Target: YXWGXW repeat-containing protein from Burkholderiaceae.

Target sequence: MVVEPNEPPQQPVMVAPTSPPPPPREEAAPPPRQGYVWQSGHWRWDRGVYVWEPGHWEEARSGYNWVPGHWVEDGPNWRWIPGHWA

Starting minibinder sequence: SNQSLTFEEEEDAYKLMDYEMMLKDGQMTERIMKKYQKLVDKYGPEKAEKLAKAAAEAAAKAAQ

Backbone model:
Amino acid sequence: MVVEPNEPPQQPVMVAPTSPPPPPREEAAPPPRQGYVWQSGHWRWDRGVYVWEPGHWEEARSGYNWVPGHWVEDGPNWRWIPGHWA
Amino acid sequence: SNQSLTFEEEEDAYKLMDYEMMLKDGQMTERIMKKYQKLVDKYGPEKAEKLAKAAAEAAAKAAQ
Repeated sequence: MVVEPNEPPQQPVMVAPTSPPPPPREEAAPPPRQGYVWQSGHWRWDRGVYVWEPGHWEEARSGYNWVPGHWVEDGPNWRWIPGHWA
Repeated sequence: SNQSLTFEEEEDAYKLMDYEMMLKDGQMTERIMKKYQKLVDKYGPEKAEKLAKAAAEAAAKAAQ
């Protein structure tokens, strides 16, 4: 593990969780909207706790596909892969 | 690597990457430009550039 800044180890909890996110809350997707994609709600990791982030619209990028955000297991940790265009 | 990045910084990094590509593709709207500028102001131009670059590198490795 490499620590970029010269800081004391005081808040590692803000970097990555060691437990999986809770199940996603149920959230009704709105009707399709031309020029947009819907990013469903997801859990954020914020200061040691999972916090629900409600869904929102993302403006579409012509000629690309939306890769939805998702959590993956990464060794002893869980890591959020943000949504993006590919 | 994801060294010392917070959840928020990593999310912002991917947004910066996407906005920069929209600019290059001629798809930037006024709404997206405001969001982009807000992120650049949040981190300063040097760090914003580093974040976008890190996101692009992470995305490229995940595609291998």

All structures and binding effects described here are computed predictions, not experimental measurements.

## Round 1: Position 22

Problem: What does M22→Y do in the binder's first helix?

Solution: Predicted binding is weaker, so the starting design remains the baseline. Binder M22 rests against target R61, whereas the tyrosine variant cannot be placed reliably. A rigid ring may fit here less easily than flexible methionine.

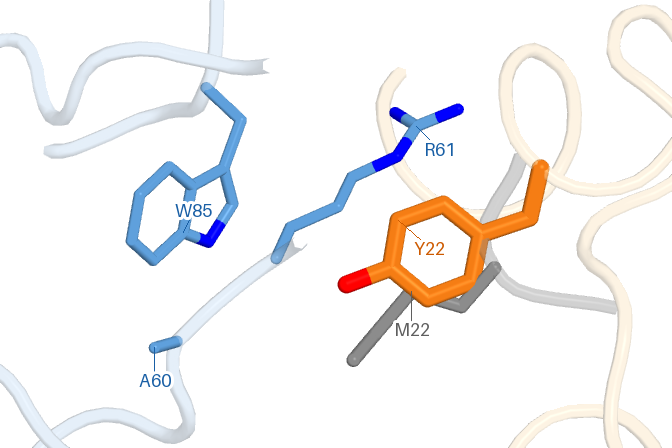
M22→Y near target R61 and W85, with the old side chain gray, the new one orange and target residues blue. Throughout, dashed lines are the polar contacts of just the one model drawn; a bond that most other predictions lack is treated as absent in the text.

## Round 2: Position 10

Problem: How does E10→N, which removes a charge from the first helix, affect the design?

Solution: The modelled interface improves greatly, and this variant becomes the baseline. Binder E10 forms a salt bridge with target R79; asparagine instead hydrogen-bonds to the backbone of target W80, still touching P82. The binder shifts, bringing its M22 against target Y64 and W85 and its Q27 against Y64, at the cost of a hydrogen bond to the target S62 backbone. The short amide plausibly lets the helix settle more snugly.

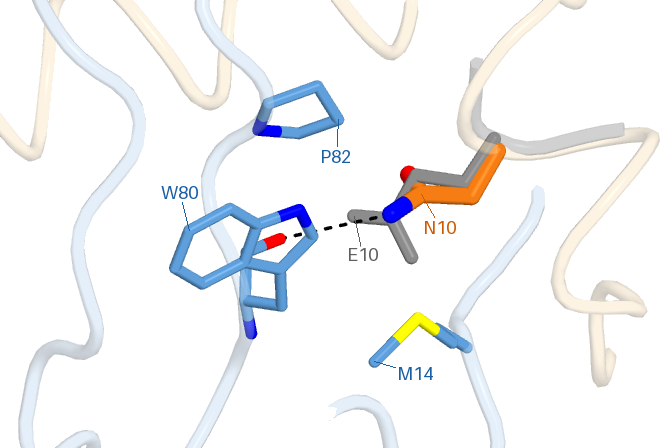
E10→N beside target W80 and P82, with the old binder laid onto the new pose.

## Round 3: Position 2

Problem: Does N2→E, in the binder's opening loop, make a difference?

Solution: The substitution is predicted to be neutral and is not carried forward. Neither side chain makes lasting contact with the target, which probably explains why the added charge matters little.

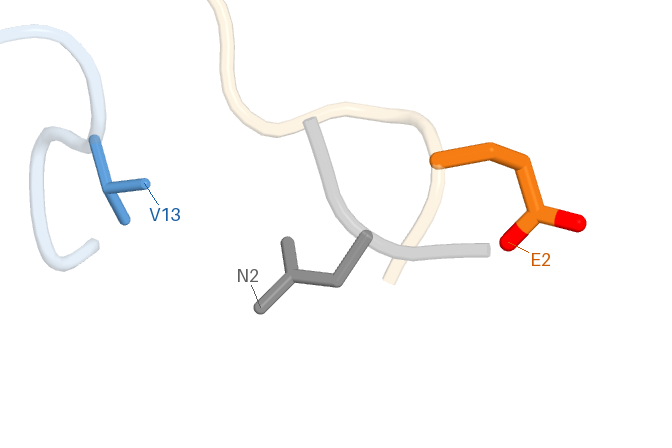
N2→E, shown with target V13.

## Round 4: Position 10

Problem: What follows from N10→M, exchanging an amide for a longer, nonpolar side chain?

Solution: Predicted affinity decreases, and the baseline keeps N10. Methionine still touches target P82, but its side chain cannot replace the hydrogen bond to the W80 backbone. The binder moves, and its Y14, M21 and M22 lose contact with target I81, W85 and Y64, respectively. That bond may therefore help align the whole helix.

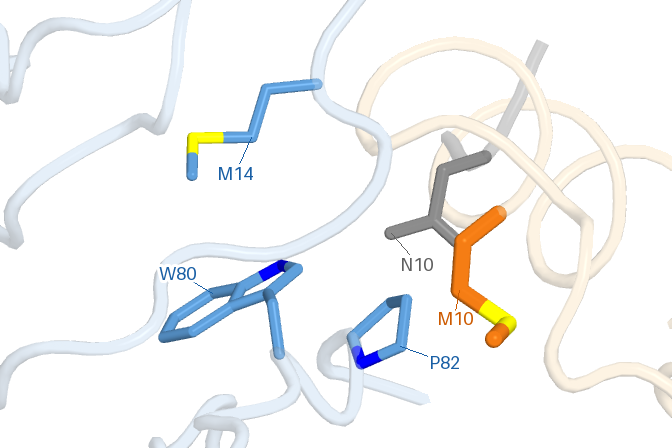
N10→M beside target M14, W80 and P82.

## Round 5: Positions 4, 22 and 57

Problem: How does the binder fare with S4→M/M22→F/E57→T?

Solution: It ranks far lower, leaving the baseline unchanged. In the baseline, loop residue S4 grazes target V13, M14 and V15, binder M22 nestles against target R61, Y64 and W85, and E57 in the third helix has no steady partner. The variant has no dependable placement. A ring at position 22 is again suspect, but its effect cannot be separated from the others.

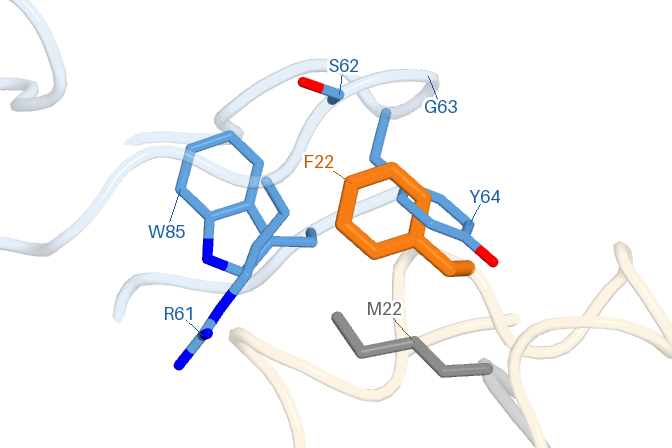
M22→F near target R61, Y64 and W85, with the variant laid onto the baseline pose.

## Round 6: Positions 11, 14 and 22

Problem: What happens when the first helix receives E11→W/Y14→F/M22→Q?

Solution: The modelled interface deteriorates sharply, so the set is dropped. Binder W11 reaches target H42 and H56 but lacks glutamate's hydrogen bond to W80. Binder F14 keeps tyrosine's contacts, while Q22 retains only target R61. Binder D18 also abandons target H84 and W85 for a salt bridge with R61. The new contacts apparently fail to offset those lost around the target's tryptophans.

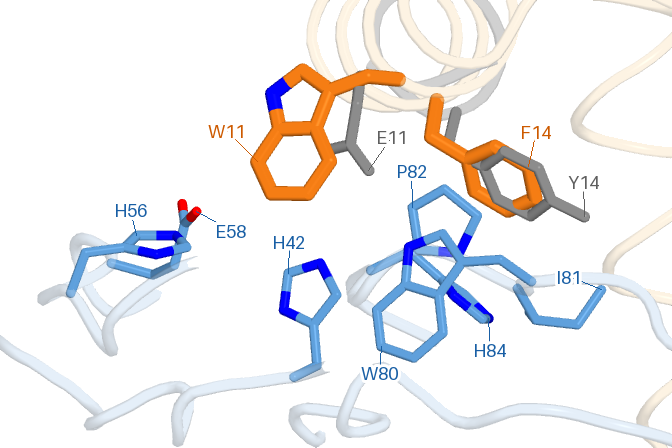
E11→W/Y14→F with target H42, H56, W80, P82 and H84.

## Round 7: Positions 7, 14 and 54

Problem: What is the effect of F7→Y/Y14→F/A54→I, spanning the first and third helices?

Solution: Predicted binding is much stronger, and all three substitutions enter the baseline. Binder Y7 still lies against target R44, and its added hydroxyl hydrogen-bonds to H42. Binder F14 keeps target I81, P82 and H84 as partners, while position 54 has no stable target contact before or after. Binder S4 also gains a hydrogen bond to the target M14 backbone. The new bonds may help, but this comparison credits only the combination.

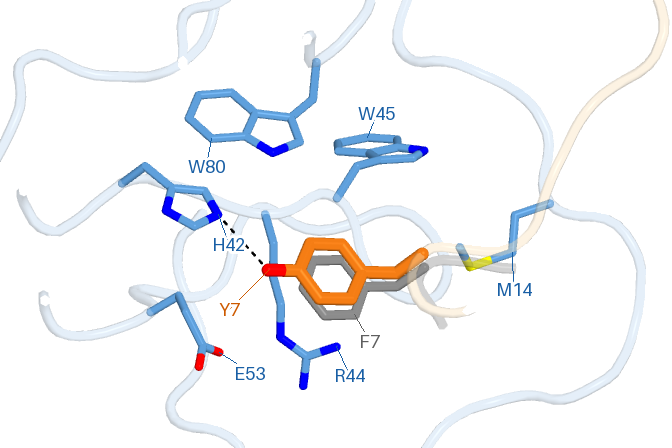
F7→Y among target H42, R44 and W80.

## Round 8: Position 22

Problem: What does M22→Q do on its own?

Solution: It is predicted to be deleterious, so M22 stays. Glutamine hydrogen-bonds to target R61 but gives up methionine's contacts with Y64 and W85. Binder S4 also loses its backbone partner, target M14. Because the two side chains are similar in length, the result suggests that this aromatic patch prefers a nonpolar neighbor.

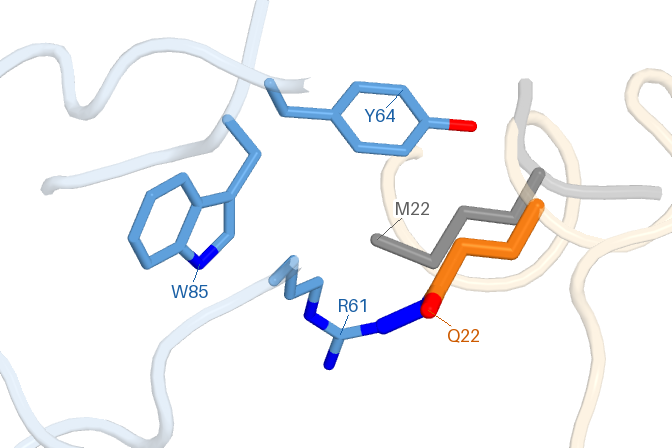
M22→Q beside target R61, Y64 and W85.

## Round 9: Positions 7, 21 and 27

Problem: How does Y7→F/M21→I/Q27→N, in the first helix and the following loop, compare with the baseline?

Solution: Predicted affinity decreases greatly, and the baseline stands. In a shifted pose, binder F7 touches target R44, W45 and W80 but has no hydroxyl for H42. Binder I21 only brushes target Y64, whereas methionine lies against Y64, W85 and A86. Binder N27 adds hydrogen bonds to target R61 and Y64, seemingly too little to compensate.

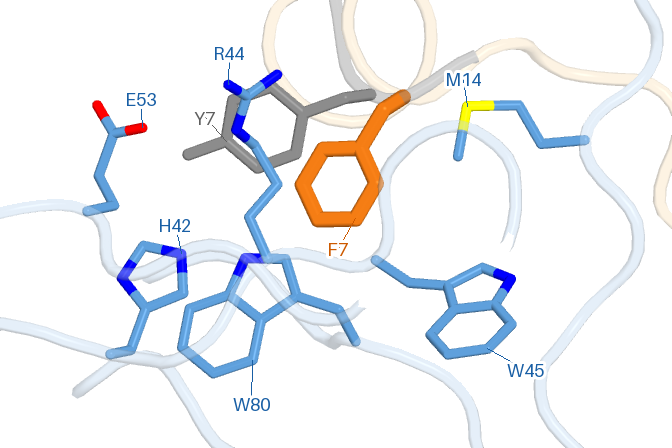
Y7→F with target H42, R44, W45 and W80.

## Round 10: Positions 4, 10 and 11

Problem: What comes of replacing polar side chains with hydrophobic ones through S4→W/N10→W/E11→L?

Solution: Predicted binding is far weaker, and none is kept. The original residues hydrogen-bond to the target: binder S4 to M14, and binder N10 and E11 to W80. With the pose shifted, binder W4 merely skims target E7, while W10 and L11 find no lasting partners. Hydrophobic bulk appears to be a poor substitute for these directional bonds.

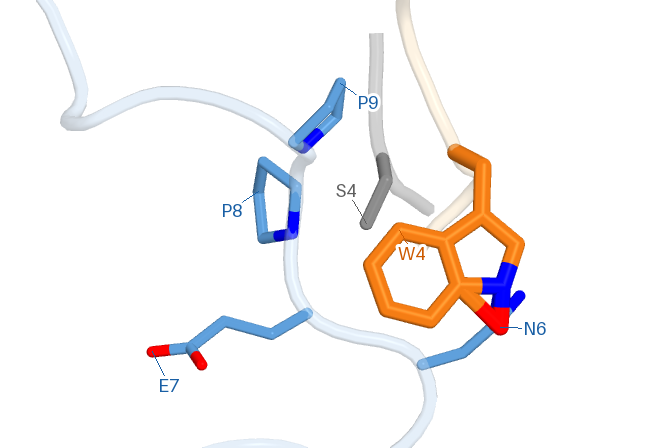
S4→W near target E7 and P8, with the old binder laid onto the new pose.

## Round 11: Positions 14, 18 and 27

Problem: Where does F14→Y/D18→I/Q27→Y place the design?

Solution: It ranks far below the baseline and is set aside. No reliable arrangement emerges for the variant. In the baseline, binder F14 covers target I81, P82 and H84, binder D18 hydrogen-bonds to the target W85 backbone, and binder Q27 touches target Y64. An isoleucine side chain cannot make that bond, which is one possible cause among the three changes.

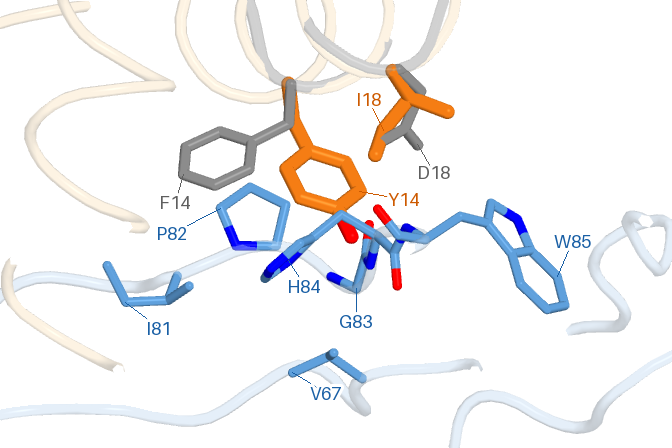
F14→Y/D18→I near target P82, H84 and W85, with the variant laid onto the baseline pose.

## Round 12: Positions 18, 58 and 62

Problem: What does D18→I/A58→K/A62→K do, adding lysines to the third helix?

Solution: The combination is predicted to be strongly deleterious and is not adopted. Its position on the target is uncertain. Binder A58 and A62 ordinarily sit against target R79 and I81, respectively, so lysines could crowd the surface or repel the arginine. Losing binder D18's bond to the target backbone could also contribute.

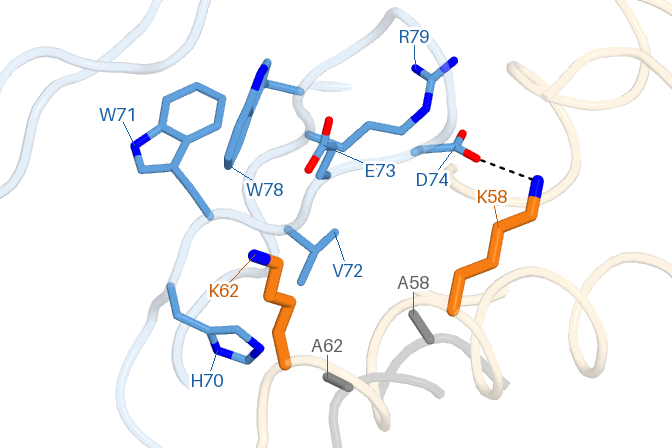
A58→K/A62→K with target V72, D74 and R79.

## Round 13: Position 14

Problem: What does restoring a hydroxyl through F14→Y do by itself?

Solution: Predicted affinity decreases, so F14 remains. Both rings contact target I81, P82 and H84, although binder A62 loses touch with I81 in the variant. The contacts say little about why the hydroxyl is disfavored, but the result suggests that phenylalanine contributes to the gain in round 7.

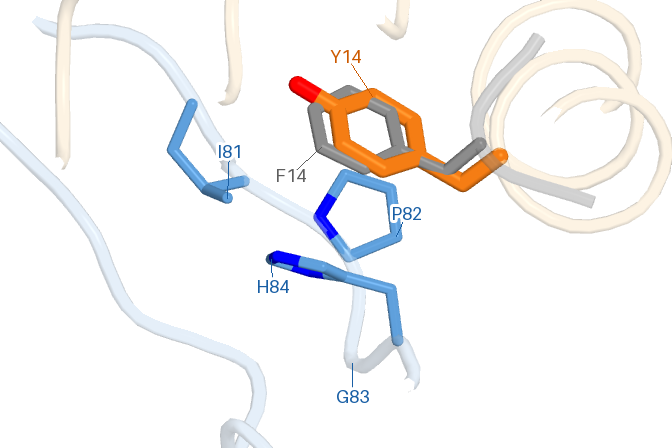
F14→Y beside target I81, P82 and H84.

## Round 14: Positions 4, 10 and 25

Problem: How does the design respond to the charge changes in S4→K/N10→E/D25→N?

Solution: The modelled interface deteriorates severely, and the baseline is retained. The variant cannot be positioned with confidence. Binder S4, N10 and D25 hydrogen-bond to target M14, W80 and Y64, respectively, so each change puts a bond at risk. Round 2 points to glutamate at position 10 as a likely contributor.

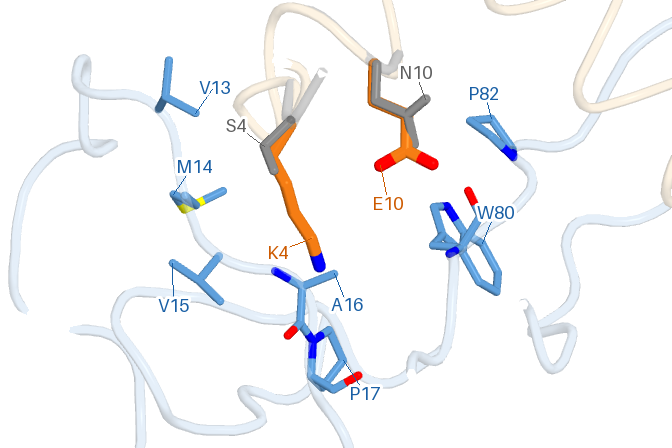
S4→K/N10→E near target M14, W80 and P82, with the variant laid onto the baseline pose.

## Round 15: Position 31

Problem: What is the result of R31→N in the binder's second helix?

Solution: Predicted binding is much weaker, and R31 is kept. The arginine forms a salt bridge with target E59, despite lying near the like charge of target R61. With short, neutral asparagine, no trustworthy pose emerges. The attraction to E59 seems to outweigh the nearby repulsion.

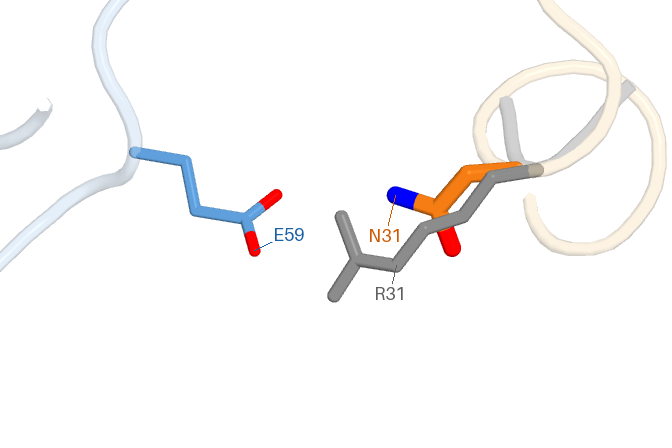
R31→N near target E59, with the variant laid onto the baseline pose.

## Round 16: Positions 10, 21 and 62

Problem: How does N10→Y/M21→G/A62→I fare?

Solution: The variant ranks much lower, so the baseline holds. Binder Y10 touches target P82 without bonding to the W80 backbone. Binder G21 bonds to target R61 through its own backbone but loses methionine's packing, and glycine may also loosen the helix. Binder I62 keeps target I81. As the pose shifts, binder Y7 gains contacts with target W71 and W80, while binder F14 and M22 lose target I81 and Y64, respectively. No single cause is isolated.

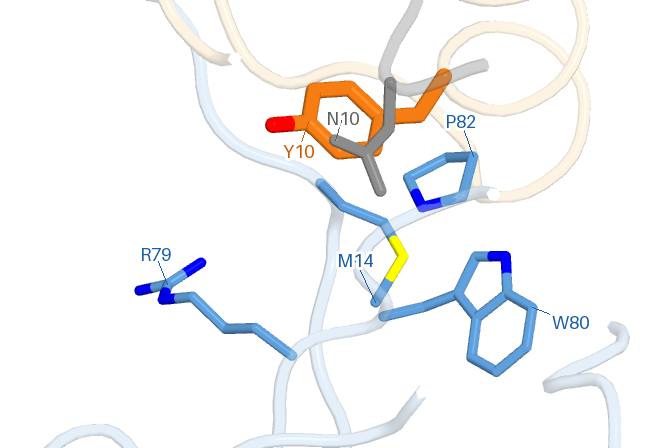
N10→Y beside target R79, W80 and P82.

## What the target wants

The best design overall comes from round 7. It carries F7→Y/E10→N/Y14→F/A54→I and ranks far higher than the start, with a confidently predicted interface.

Final sequence: SNQSLTYEENEDAFKLMDYEMMLKDGQMTERIMKKYQKLVDKYGPEKAEKLAKIAAEAAAKAAQ

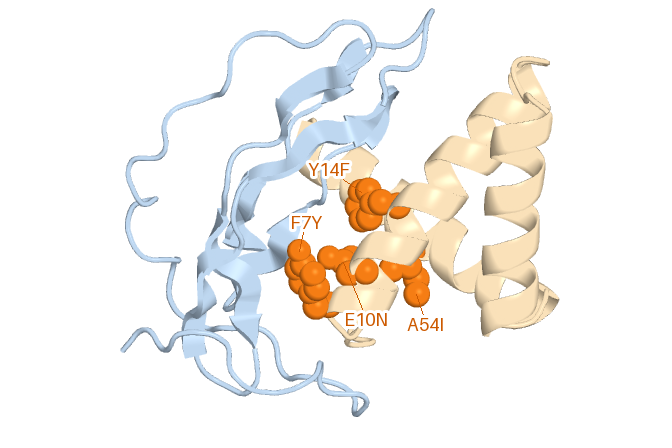
The final complex, with the target pale blue, the binder pale orange and side chains that differ from the start as orange spheres.

The predictions favor a first helix that follows target W80 through A86, combining hydrogen bonds with close packing. Single substitutions give the clearest preferences on the binder: asparagine at 10 for the target W80 backbone, phenylalanine at 14 against target I81, P82 and H84, flexible, nonpolar methionine at 22 against target R61, Y64 and W85, and positively charged arginine at 31 opposite target E59.

Less directly, combined substitutions support keeping the binder's hydrogen-bonding S4, Y7, E11, D18 and D25, its long, nonpolar M21, and its small A58 and A62. The predictions disfavor glutamate or methionine at binder position 10, tyrosine at 14, an aromatic ring or an amide at 22, and asparagine at 31. They also caution against trading hydrogen bonds to the target backbone for hydrophobic bulk.